# Fitting a nanobody to a bacterial HNH endonuclease

This site on a bacterial HNH endonuclease mixes greasy side chains with polar ones, across helices, loops and a strand. A binder has to cover the nonpolar surface without stranding nearby amides and charges away from water or a hydrogen-bond partner. The structures and binding effects described here are inferred by computation, not observed.

Target sequence: MKLTSELVPKTAWYSNVRSNVTRAEWDVIRHQVYANAGNICEICGGKGKRHAVECHEVWEYDDNTNIQKLVRMIALCPACHSVKHLGRARAVGIYNEALAQLQKVNGITAAEANAYSSTVFAQWRERSKYKWKLDIKNLNKYINKIKKTGKNYAW

Starting nanobody: QVQLQESGGGLVQAGGSLRLSCTYSGQDASIRAPGWFRQAPGKERETVATISVLGLTTQYADAVKGRFTISRDNAKDTVYLEMNSLKPEDTAVYYCASLRKRGTSLIPVNWGQGTQVTVSS

Folding the sequences together gives this model.
Amino acid sequence: MKLTSELVPKTAWYSNVRSNVTRAEWDVIRHQVYANAGNICEICGGKGKRHAVECHEVWEYDDNTNIQKLVRMIALCPACHSVKHLGRARAVGIYNEALAQLQKVNGITAAEANAYSSTVFAQWRERSKYKWKLDIKNLNKYINKIKKTGKNYAW
Amino acid sequence: QVQLQESGGGLVQAGGSLRLSCTYSGQDASIRAPGWFRQAPGKERETVATISVLGLTTQYADAVKGRFTISRDNAKDTVYLEMNSLKPEDTAVYYCASLRKRGTSLIPVNWGQGTQVTVSS
């Protein structure tokens, strides 16, 4: 499937790049990601209405070693990004819209999309039983493009 | 749990230089911002310097601005404090810490065991 969902385990909710960098650092990352993608969704080729794309962290989970690896950052339209965050989509009332996008992008039925969502949450529940070690070596490609200012900032 | 180990402390004459190192390991260690803190005898532990996760932002105590430099080598999981133009009032135990973002603040959540820096007159 072109569009998949990888929910962040409960034990890793605050171990992501976005939660730990400054706003200035995040802006440098996301603007590089948007530019590299030509300001369109890297999965469906679409754009959002208020803003074209959002920056999503692609993590890979090795269930045998409990290592979560940052693979890359990608630009997603808001609709595809909501599929990456089905738990949040449910909490804010856009779950059905997320499933519709999953169906549209992947060419699957509503029944298939619902079955897939069930497997996504089952996987999330299992992974949430464990602590995860981070591998963020791929973050280095963004660090080399960040200028050091030497200024004092509040976080 | 993040584990931190300082090294590079010692005795140095006023006007001299030292470079402190801190290696870090453990869950989430690489994505957390590091900081250097110090505690002189009879005083509270104070912030010396912090550096953001990607190194874009540094912060220094007023007493050390222009003399101390914090840097980070993510390939080696190491943070450094280069201390120049040392003064007797810089005498303290220096601690490396792992910081977590809480809103707009950085909060120390793990500490090393400390390394003694003594600056003689």
């Amino acid at each position: 499937m072109k569009l998949t969902s990888e929910l962040v385990p409960k034990t890793a909710w605050y171990s992501n790049v976005r939660s730990n960098v400054t706003r200035a650092e995040w802006d440098v990352i996301r603007h590089q990601v948007y530019a590299n993608a030509g300001n369109i969704c890297e999965i469906c080729g679409g754009k959002g209405k208020r803003h074209a794309v959002e920056c999503h962290e692609v993590w890979e989970y090795d269930d045998n070693t409990n290592i979560q690896k940052l693979v890359r950052m990608i630009a997603l339209c808001p609709a595809c990004h909501s599929v990456k965050h089905l738990g949040r989509a449910r909490a804010v009332g856009i779950y059905n819209e997320a499933l519709a996008q999953l169906q549209k992008v992947n060419g699957i039925t509503a029944a298939e999309a619902n079955a897939y969502s069930s497997t996504v949450f089952a996987q999330w529940r299992e992974r949430s039983k464990y602590k995860w070690k981070l591998d963020i070596k791929n973050l280095n490609k963004y660090i080399n493009k960040i200028k050091k200012t030497g200024k004092n900032y509040a976080w | 749990q993040v584990q931190l180990q300082e090294s590079g402390g010692g005795l140095v004459q006023a006007g001299g230089s030292l470079r402190l190192s801190c290696t870090y390991s453990g869950q989430d260690a690489s994505i957390r911002a590091p900081g250097w803190f110090r505690q002189a005898p009879g005083k509270e532990r104070e912030t010396v310097a912090t550096i953001s996760v990607l190194g874009l932002t540094t912060q220094y105590a007023d007493a050390v601005k222009g003399r101390f430099t914090i840097s980070r080598d993510n390939a080696k999981d190491t943070v450094y404090l280069e201390m120049n133009s040392l003064k007797p009032e810089d005498t303290a135990v220096y601690y490396c810490a792992s910081l977590r973002k809480r809103g707009t603040s950085l909060i120390p959540v793990n500490w090393g065991q400390g390394t003694q820096v003594t600056v003689s007159s």

Numbering runs sequentially along each chain, without an antibody scheme. Each trial mutates the best design so far, called the reference, and mutations carry forward only when they improve on it.

## CDR1 and CDR2 around target residues 20 to 25

Q: Suppose A33->P and P34->M in CDR1 and S52->Y in CDR2 are introduced. What happens to binding?

A: It is predicted to improve greatly, and this variant becomes the reference. Binder A33 has no steady contact, whereas P33 rests on target N20. Binder Y52 trades serine's hydrogen bond to target E25 and contact with W155 for packing on V21 and T22. Position 34 makes no lasting contact either way. The new rings plausibly cover this stretch better, though no mutation can be credited alone.

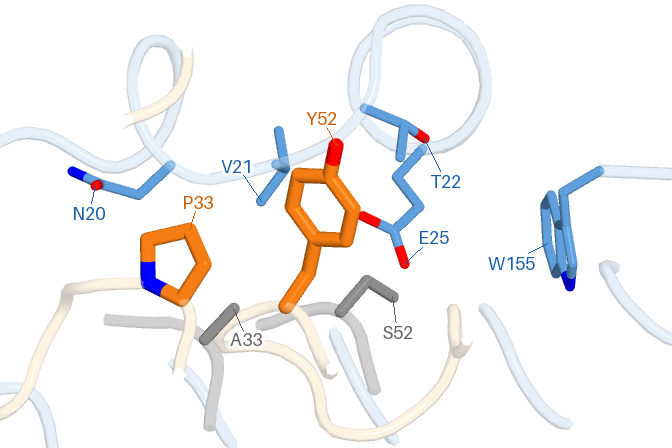
S52->Y and A33->P near target N20, V21, T22 and E25, with old side chains gray, new ones orange and target residues blue. Dashes in these pictures mark polar contacts in a single prediction; the discussion ignores those that don't recur across predictions.

Q: How does binding shift, if at all, with I31->V and P33->R in CDR1?

A: The prediction shifts sharply downward, with no reliable pose. In the reference, binder I31 lies against target residues including V17, N20 and L134, and P33 touches N20. Valine may leave a gap, while arginine puts a long, charged chain where a compact ring fits.

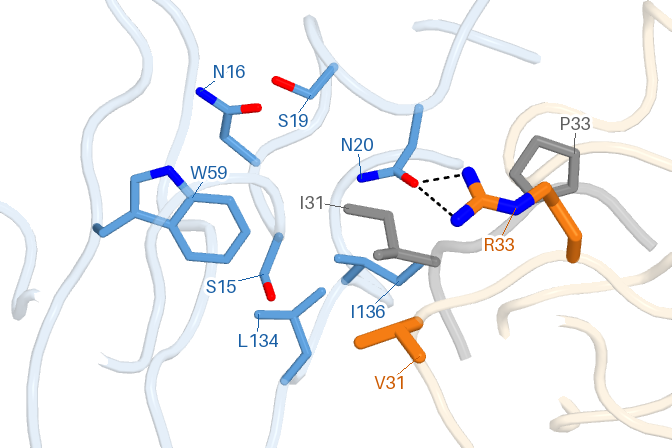
I31->V and P33->R near target S15, N20, L134 and I136.

Q: Do R32->Y in CDR1 and Y52->S and T57->E in CDR2 weaken or strengthen binding?

A: They weaken it greatly in the model, and the pose shifts. Binder Y32 packs on target N20, which arginine only grazes. Binder S52 regains its hydrogen bond to target E25 but gives up V21 and T22. Binder E57 hydrogen-bonds to target T22 in place of threonine's bonds to E25. Lost ring packing and an acid placed near E25 may both contribute.

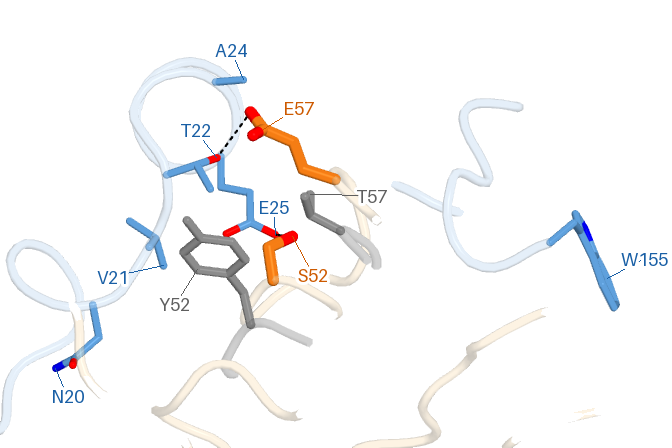
T57->E and Y52->S near target V21, T22 and E25.

Q: Is I31->V in CDR1 with Y52->F in CDR2 a gain or a loss?

A: Seemingly a large loss in predicted binding. The shorter binder V31 loses target N16, V17 and W59 but picks up I136. Binder F52 keeps target V21 and T22 and adds W155. Each mutation removes very little, a methyl or a hydroxyl, and the contacts do not explain so large a drop.

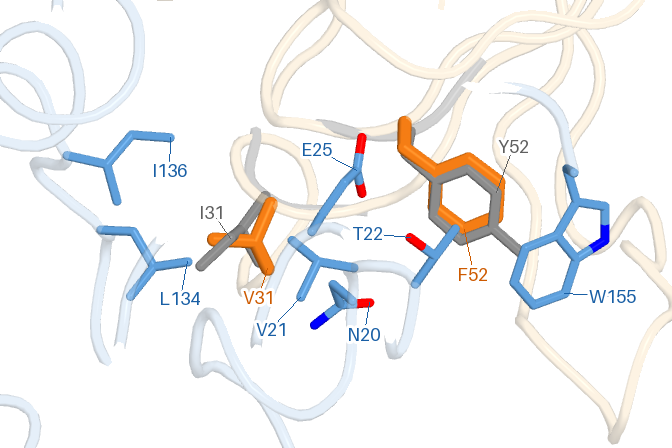
I31->V and Y52->F near target N20, V21, L134 and W155.

Q: Are S30->T and R32->F in CDR1, with Y52->H in CDR2, positive, negative or null for affinity?

A: Strongly negative, by prediction, and the placement is uncertain. In the reference, binder S30 only brushes target L134 and I136, and R32 brushes N20. Histidine, smaller and more polar than tyrosine, may cover target V21 and T22 less well.

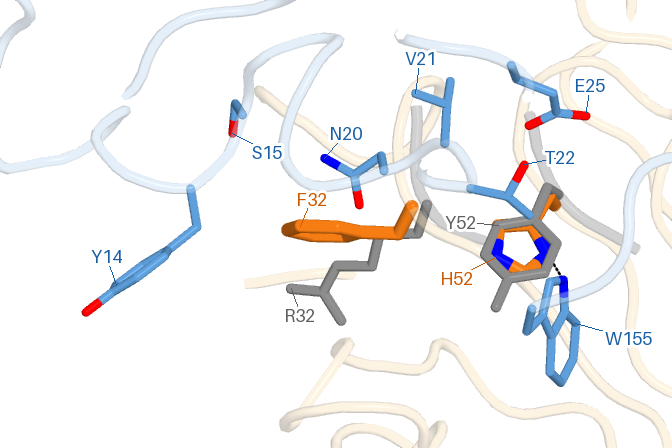
Y52->H and R32->F near target N20, V21 and T22.

## The flanks and tip of CDR2, with neighboring loops

Q: Suppose D28->T and P33->Y enter CDR1, and L56->Q enters CDR2. What happens?

A: Binding is expected to weaken greatly, and no dependable pose emerges. The reference sets binder D28 on target S15, P33 on N20, and L56 on I146 and K147. Glutamine would bring a polar amide to a greasy contact, and tyrosine may crowd proline's place.

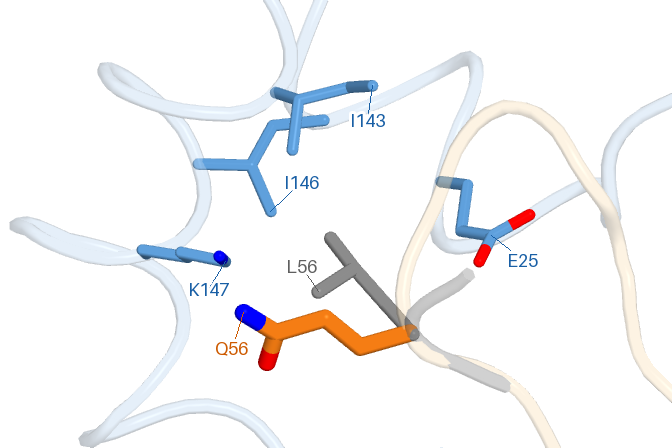
L56->Q overlaid on the reference pose, near target I143, I146 and K147.

Q: Which way does binding move with S30->F in CDR1 and T57->R in CDR2?

A: Steeply downward in the prediction, with the pose left unresolved. Binder S30 sits at the edge of target L134 and I136, while T57 touches T22 and hydrogen-bonds to E25. Arginine could in principle pair with that glutamate, but either new side chain may be too bulky.

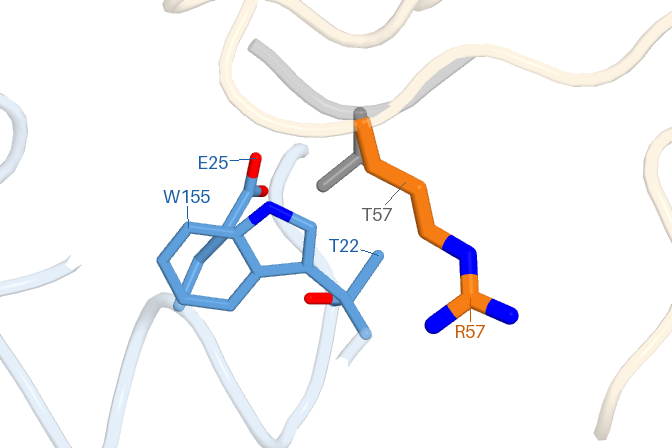
T57->R overlaid on the reference pose, near target T22, E25 and W155.

Q: Does P33->K in CDR1, with L54->H and L56->V in CDR2, strengthen or weaken binding?

A: It weakens modelled binding severely, leaving no trustworthy pose. Binder L54 normally nestles among target V21, E25, L139 and I143, a largely nonpolar patch that may not suit histidine. Valine at binder 56 has less reach toward target I146, and lysine replaces the ring resting on N20.

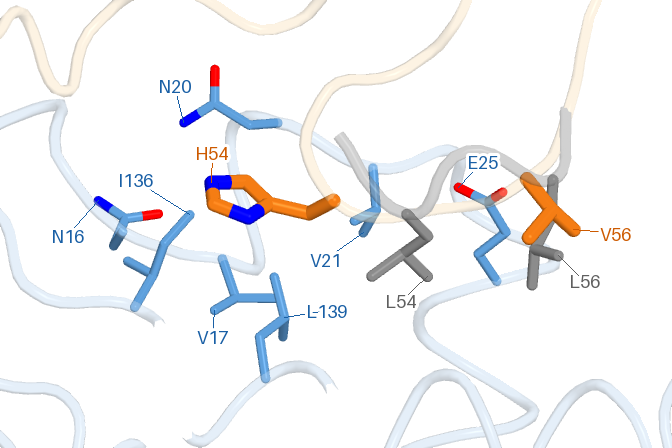
L54->H and L56->V overlaid on the reference pose, near target V21, E25 and L139.

Q: Gain or loss for I31->Y in CDR1, Y52->M in CDR2 and K101->I in CDR3?

A: A large predicted loss, with the binder's position in doubt. Tyrosine may overfill binder I31's space between target V17 and L134. Methionine lacks the flat ring that binder Y52 lays on target V21 and T22, and isoleucine cannot reproduce binder K101's hydrogen bond to the V21 backbone.

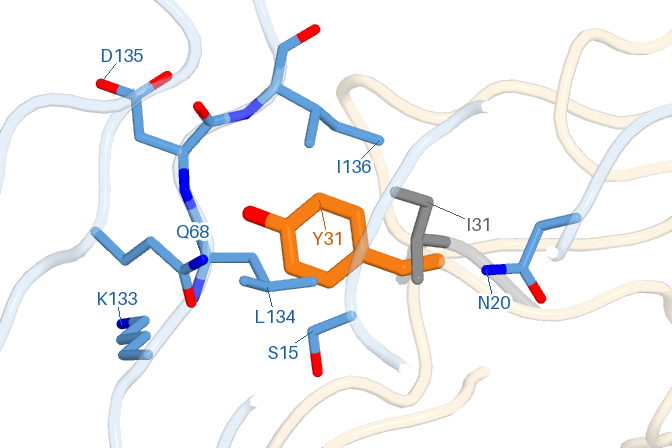
I31->Y overlaid on the reference pose, near target S15, N20, L134 and I136.

Q: How do L54->F and T57->A in CDR2 rate for affinity?

A: Positive, according to the prediction, and this variant becomes the reference. Binder F54 keeps leucine's contacts with target V21, E25, L139 and I143, and also reaches I29 and I146. Binder A57 gives up threonine's hydrogen bonds to target E25 and only skims E25 and T22. Fuller packing between the helices probably outweighs those bonds, although the mutations are not tested separately.

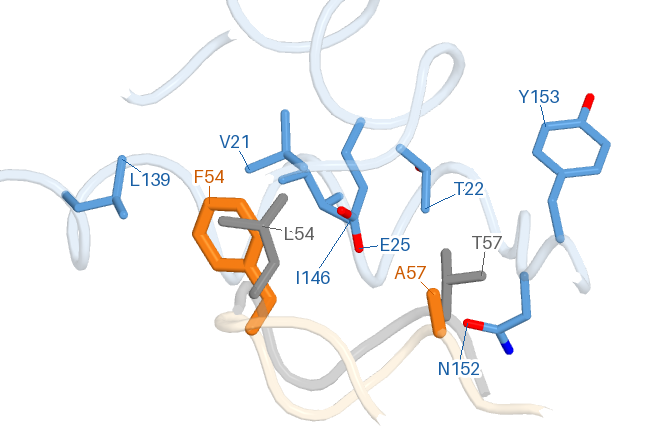
L54->F and T57->A near target V21, T22, E25, L139 and I146.

## Contacts across the three binding loops

Q: Suppose the binder takes R32->K in CDR1 and Y52->D and F54->W in CDR2. What follows?

A: Binding is predicted to fall greatly, and the binder adopts a different pose. Binder K32 and D52 make no steady contacts, so tyrosine's packing on target N20, V21 and T22 is gone. Binder W54 leaves phenylalanine's patch for a surface that includes target V33, Y142 and K145. Tryptophan may be too large for the original space.

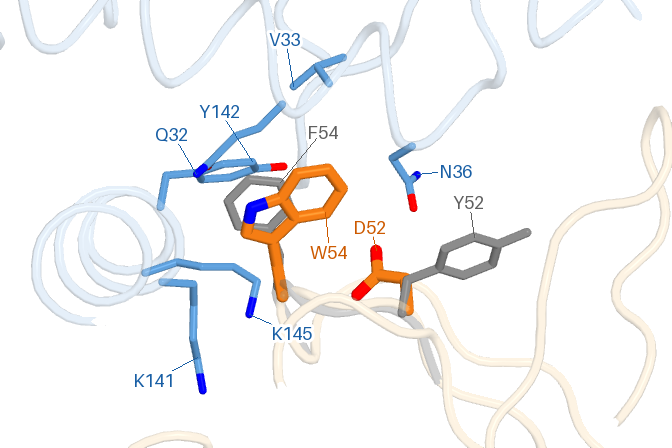
F54->W and Y52->D, with the reference overlaid on the variant's pose, near target V33, Y142 and K145.

Q: Does binding shift with P33->S in CDR1 and K101->E in CDR3?

A: It shifts far downward in the model, with no convincing pose. Serine lacks the rigid ring that binder P33 presents to target N20. Binder K101 donates a hydrogen bond to the backbone of target V21, a role that negatively charged glutamate cannot fill.

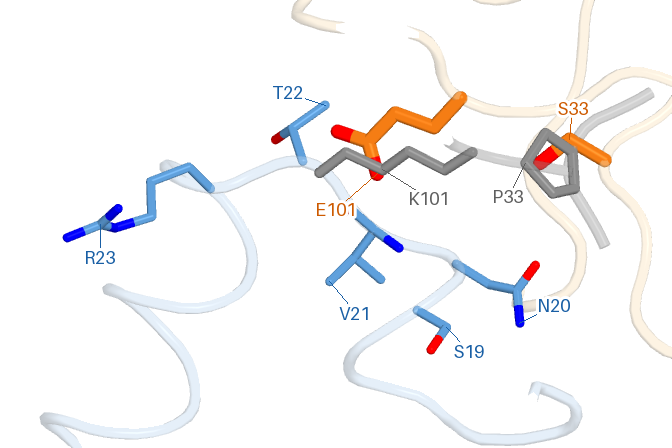
K101->E and P33->S near target N20, V21 and T22.

Q: Do Y52->V in CDR2 and T104->I in CDR3 weaken or strengthen binding?

A: They are predicted to weaken it greatly, and the pose changes. Binder V52 retains target N20 but loses V21 and T22, perhaps because it is too short. Binder I104 only grazes target W155, adding little where threonine has no steady contact.

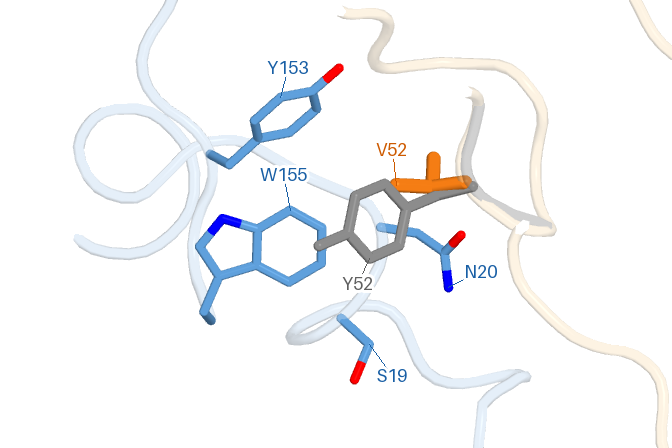
Y52->V, with the reference overlaid on the variant's pose, near target S19, N20 and W155.

Q: Is D28->I in CDR1 with Y52->N in CDR2 a gain or a loss?

A: Seemingly a heavy loss in computed binding, with a displaced pose. Binder I28 keeps target S15 and L134 and adds N20, but cannot make aspartate's hydrogen bond to S15. Binder N52 touches target W155 instead of N20, V21 and T22, and P33 also leaves N20. The added greasy contact apparently does not compensate.

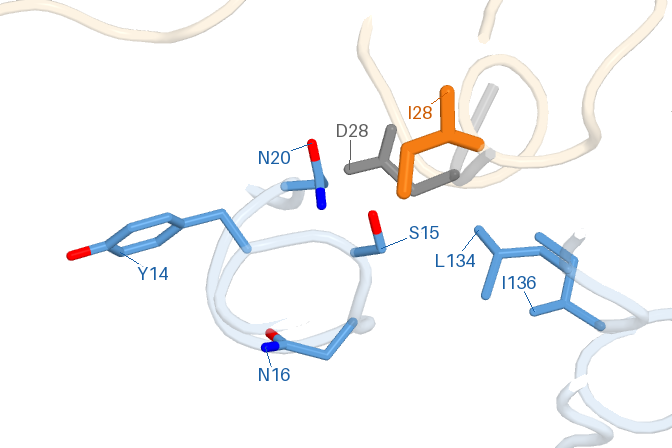
D28->I, with the reference overlaid on the variant's pose, near target S15, N20 and L134.

Q: Are F54->Y and T58->S in CDR2, with K101->T in CDR3, positive, negative or null?

A: Strongly negative for predicted affinity, with no secure placement. Tyrosine could push a hydroxyl into binder F54's mostly nonpolar surroundings, and threonine is probably too short for binder K101's bond to target V21. Binder T58 has no steady contact to lose.

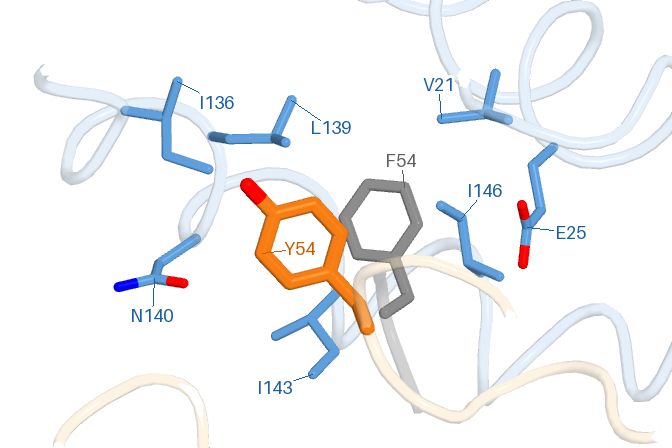
F54->Y overlaid on the reference pose, near target V21, L139, I143 and I146.

Q: Suppose CDR2 receives Y52->S, V53->I and A57->T. What happens to binding?

A: It is expected to weaken greatly, and the pose is uncertain. Serine removes the binder's ring from target N20, V21 and T22, while isoleucine adds bulk where binder V53 meets target L139. Threonine at binder 57, beside target T22 and E25, is tolerated in earlier references, so it seems the less likely cause.

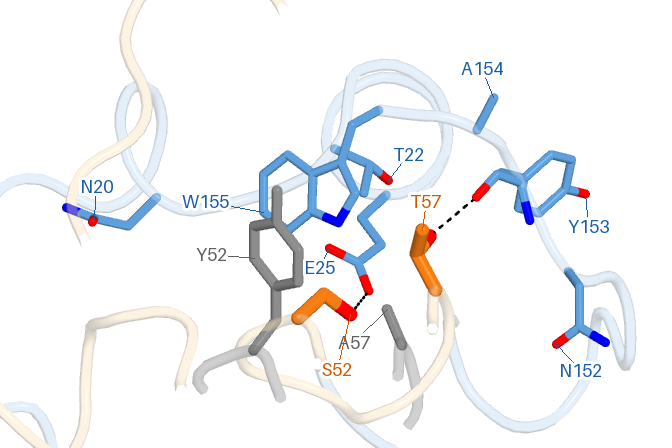
A57->T and Y52->S near target N20, T22 and E25.

## What this target asks of a binder

The best design carries A33->P, P34->M, S52->Y, L54->F and T57->A. It is predicted to bind far better than the start, with a confidently modelled interface.

Final sequence: QVQLQESGGGLVQAGGSLRLSCTYSGQDASIRPMGWFRQAPGKERETVATIYVFGLATQYADAVKGRFTISRDNAKDTVYLEMNSLKPEDTAVYYCASLRKRGTSLIPVNWGQGTQVTVSS

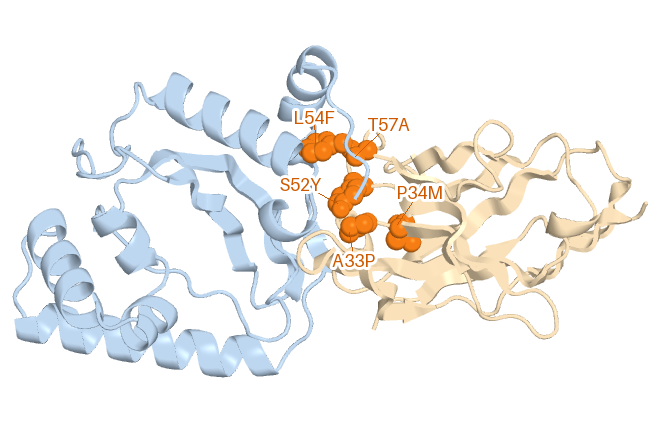
The final complex, with the target pale blue, the binder pale orange and side chains that differ from the start as orange spheres.

The predictions favor an interface built on close packing. Binder F54 supplies a nonpolar ring among target V21, I29, L139, I143 and I146, supported by aliphatic V53 and L56. Tyrosine at binder 52 covers target N20, V21 and T22, with compact P33 against N20 and I31 spanning V17, L134 and I136. Binder 57 can be as small as alanine.

They also favor keeping the polar anchors: an acceptor at binder D28 for target S15, and a long donor at K101 for the target V21 backbone. Side-chain hydrogen bonds to target E25 appear dispensable.

The predictions disfavor variants that replace binder I31, P33, Y52 or K101, put histidine, tyrosine or tryptophan at 54, or put a charge at 57. Because every trial combines mutations, these preferences are inferences from combinations, and the cost of any single change remains uncertain.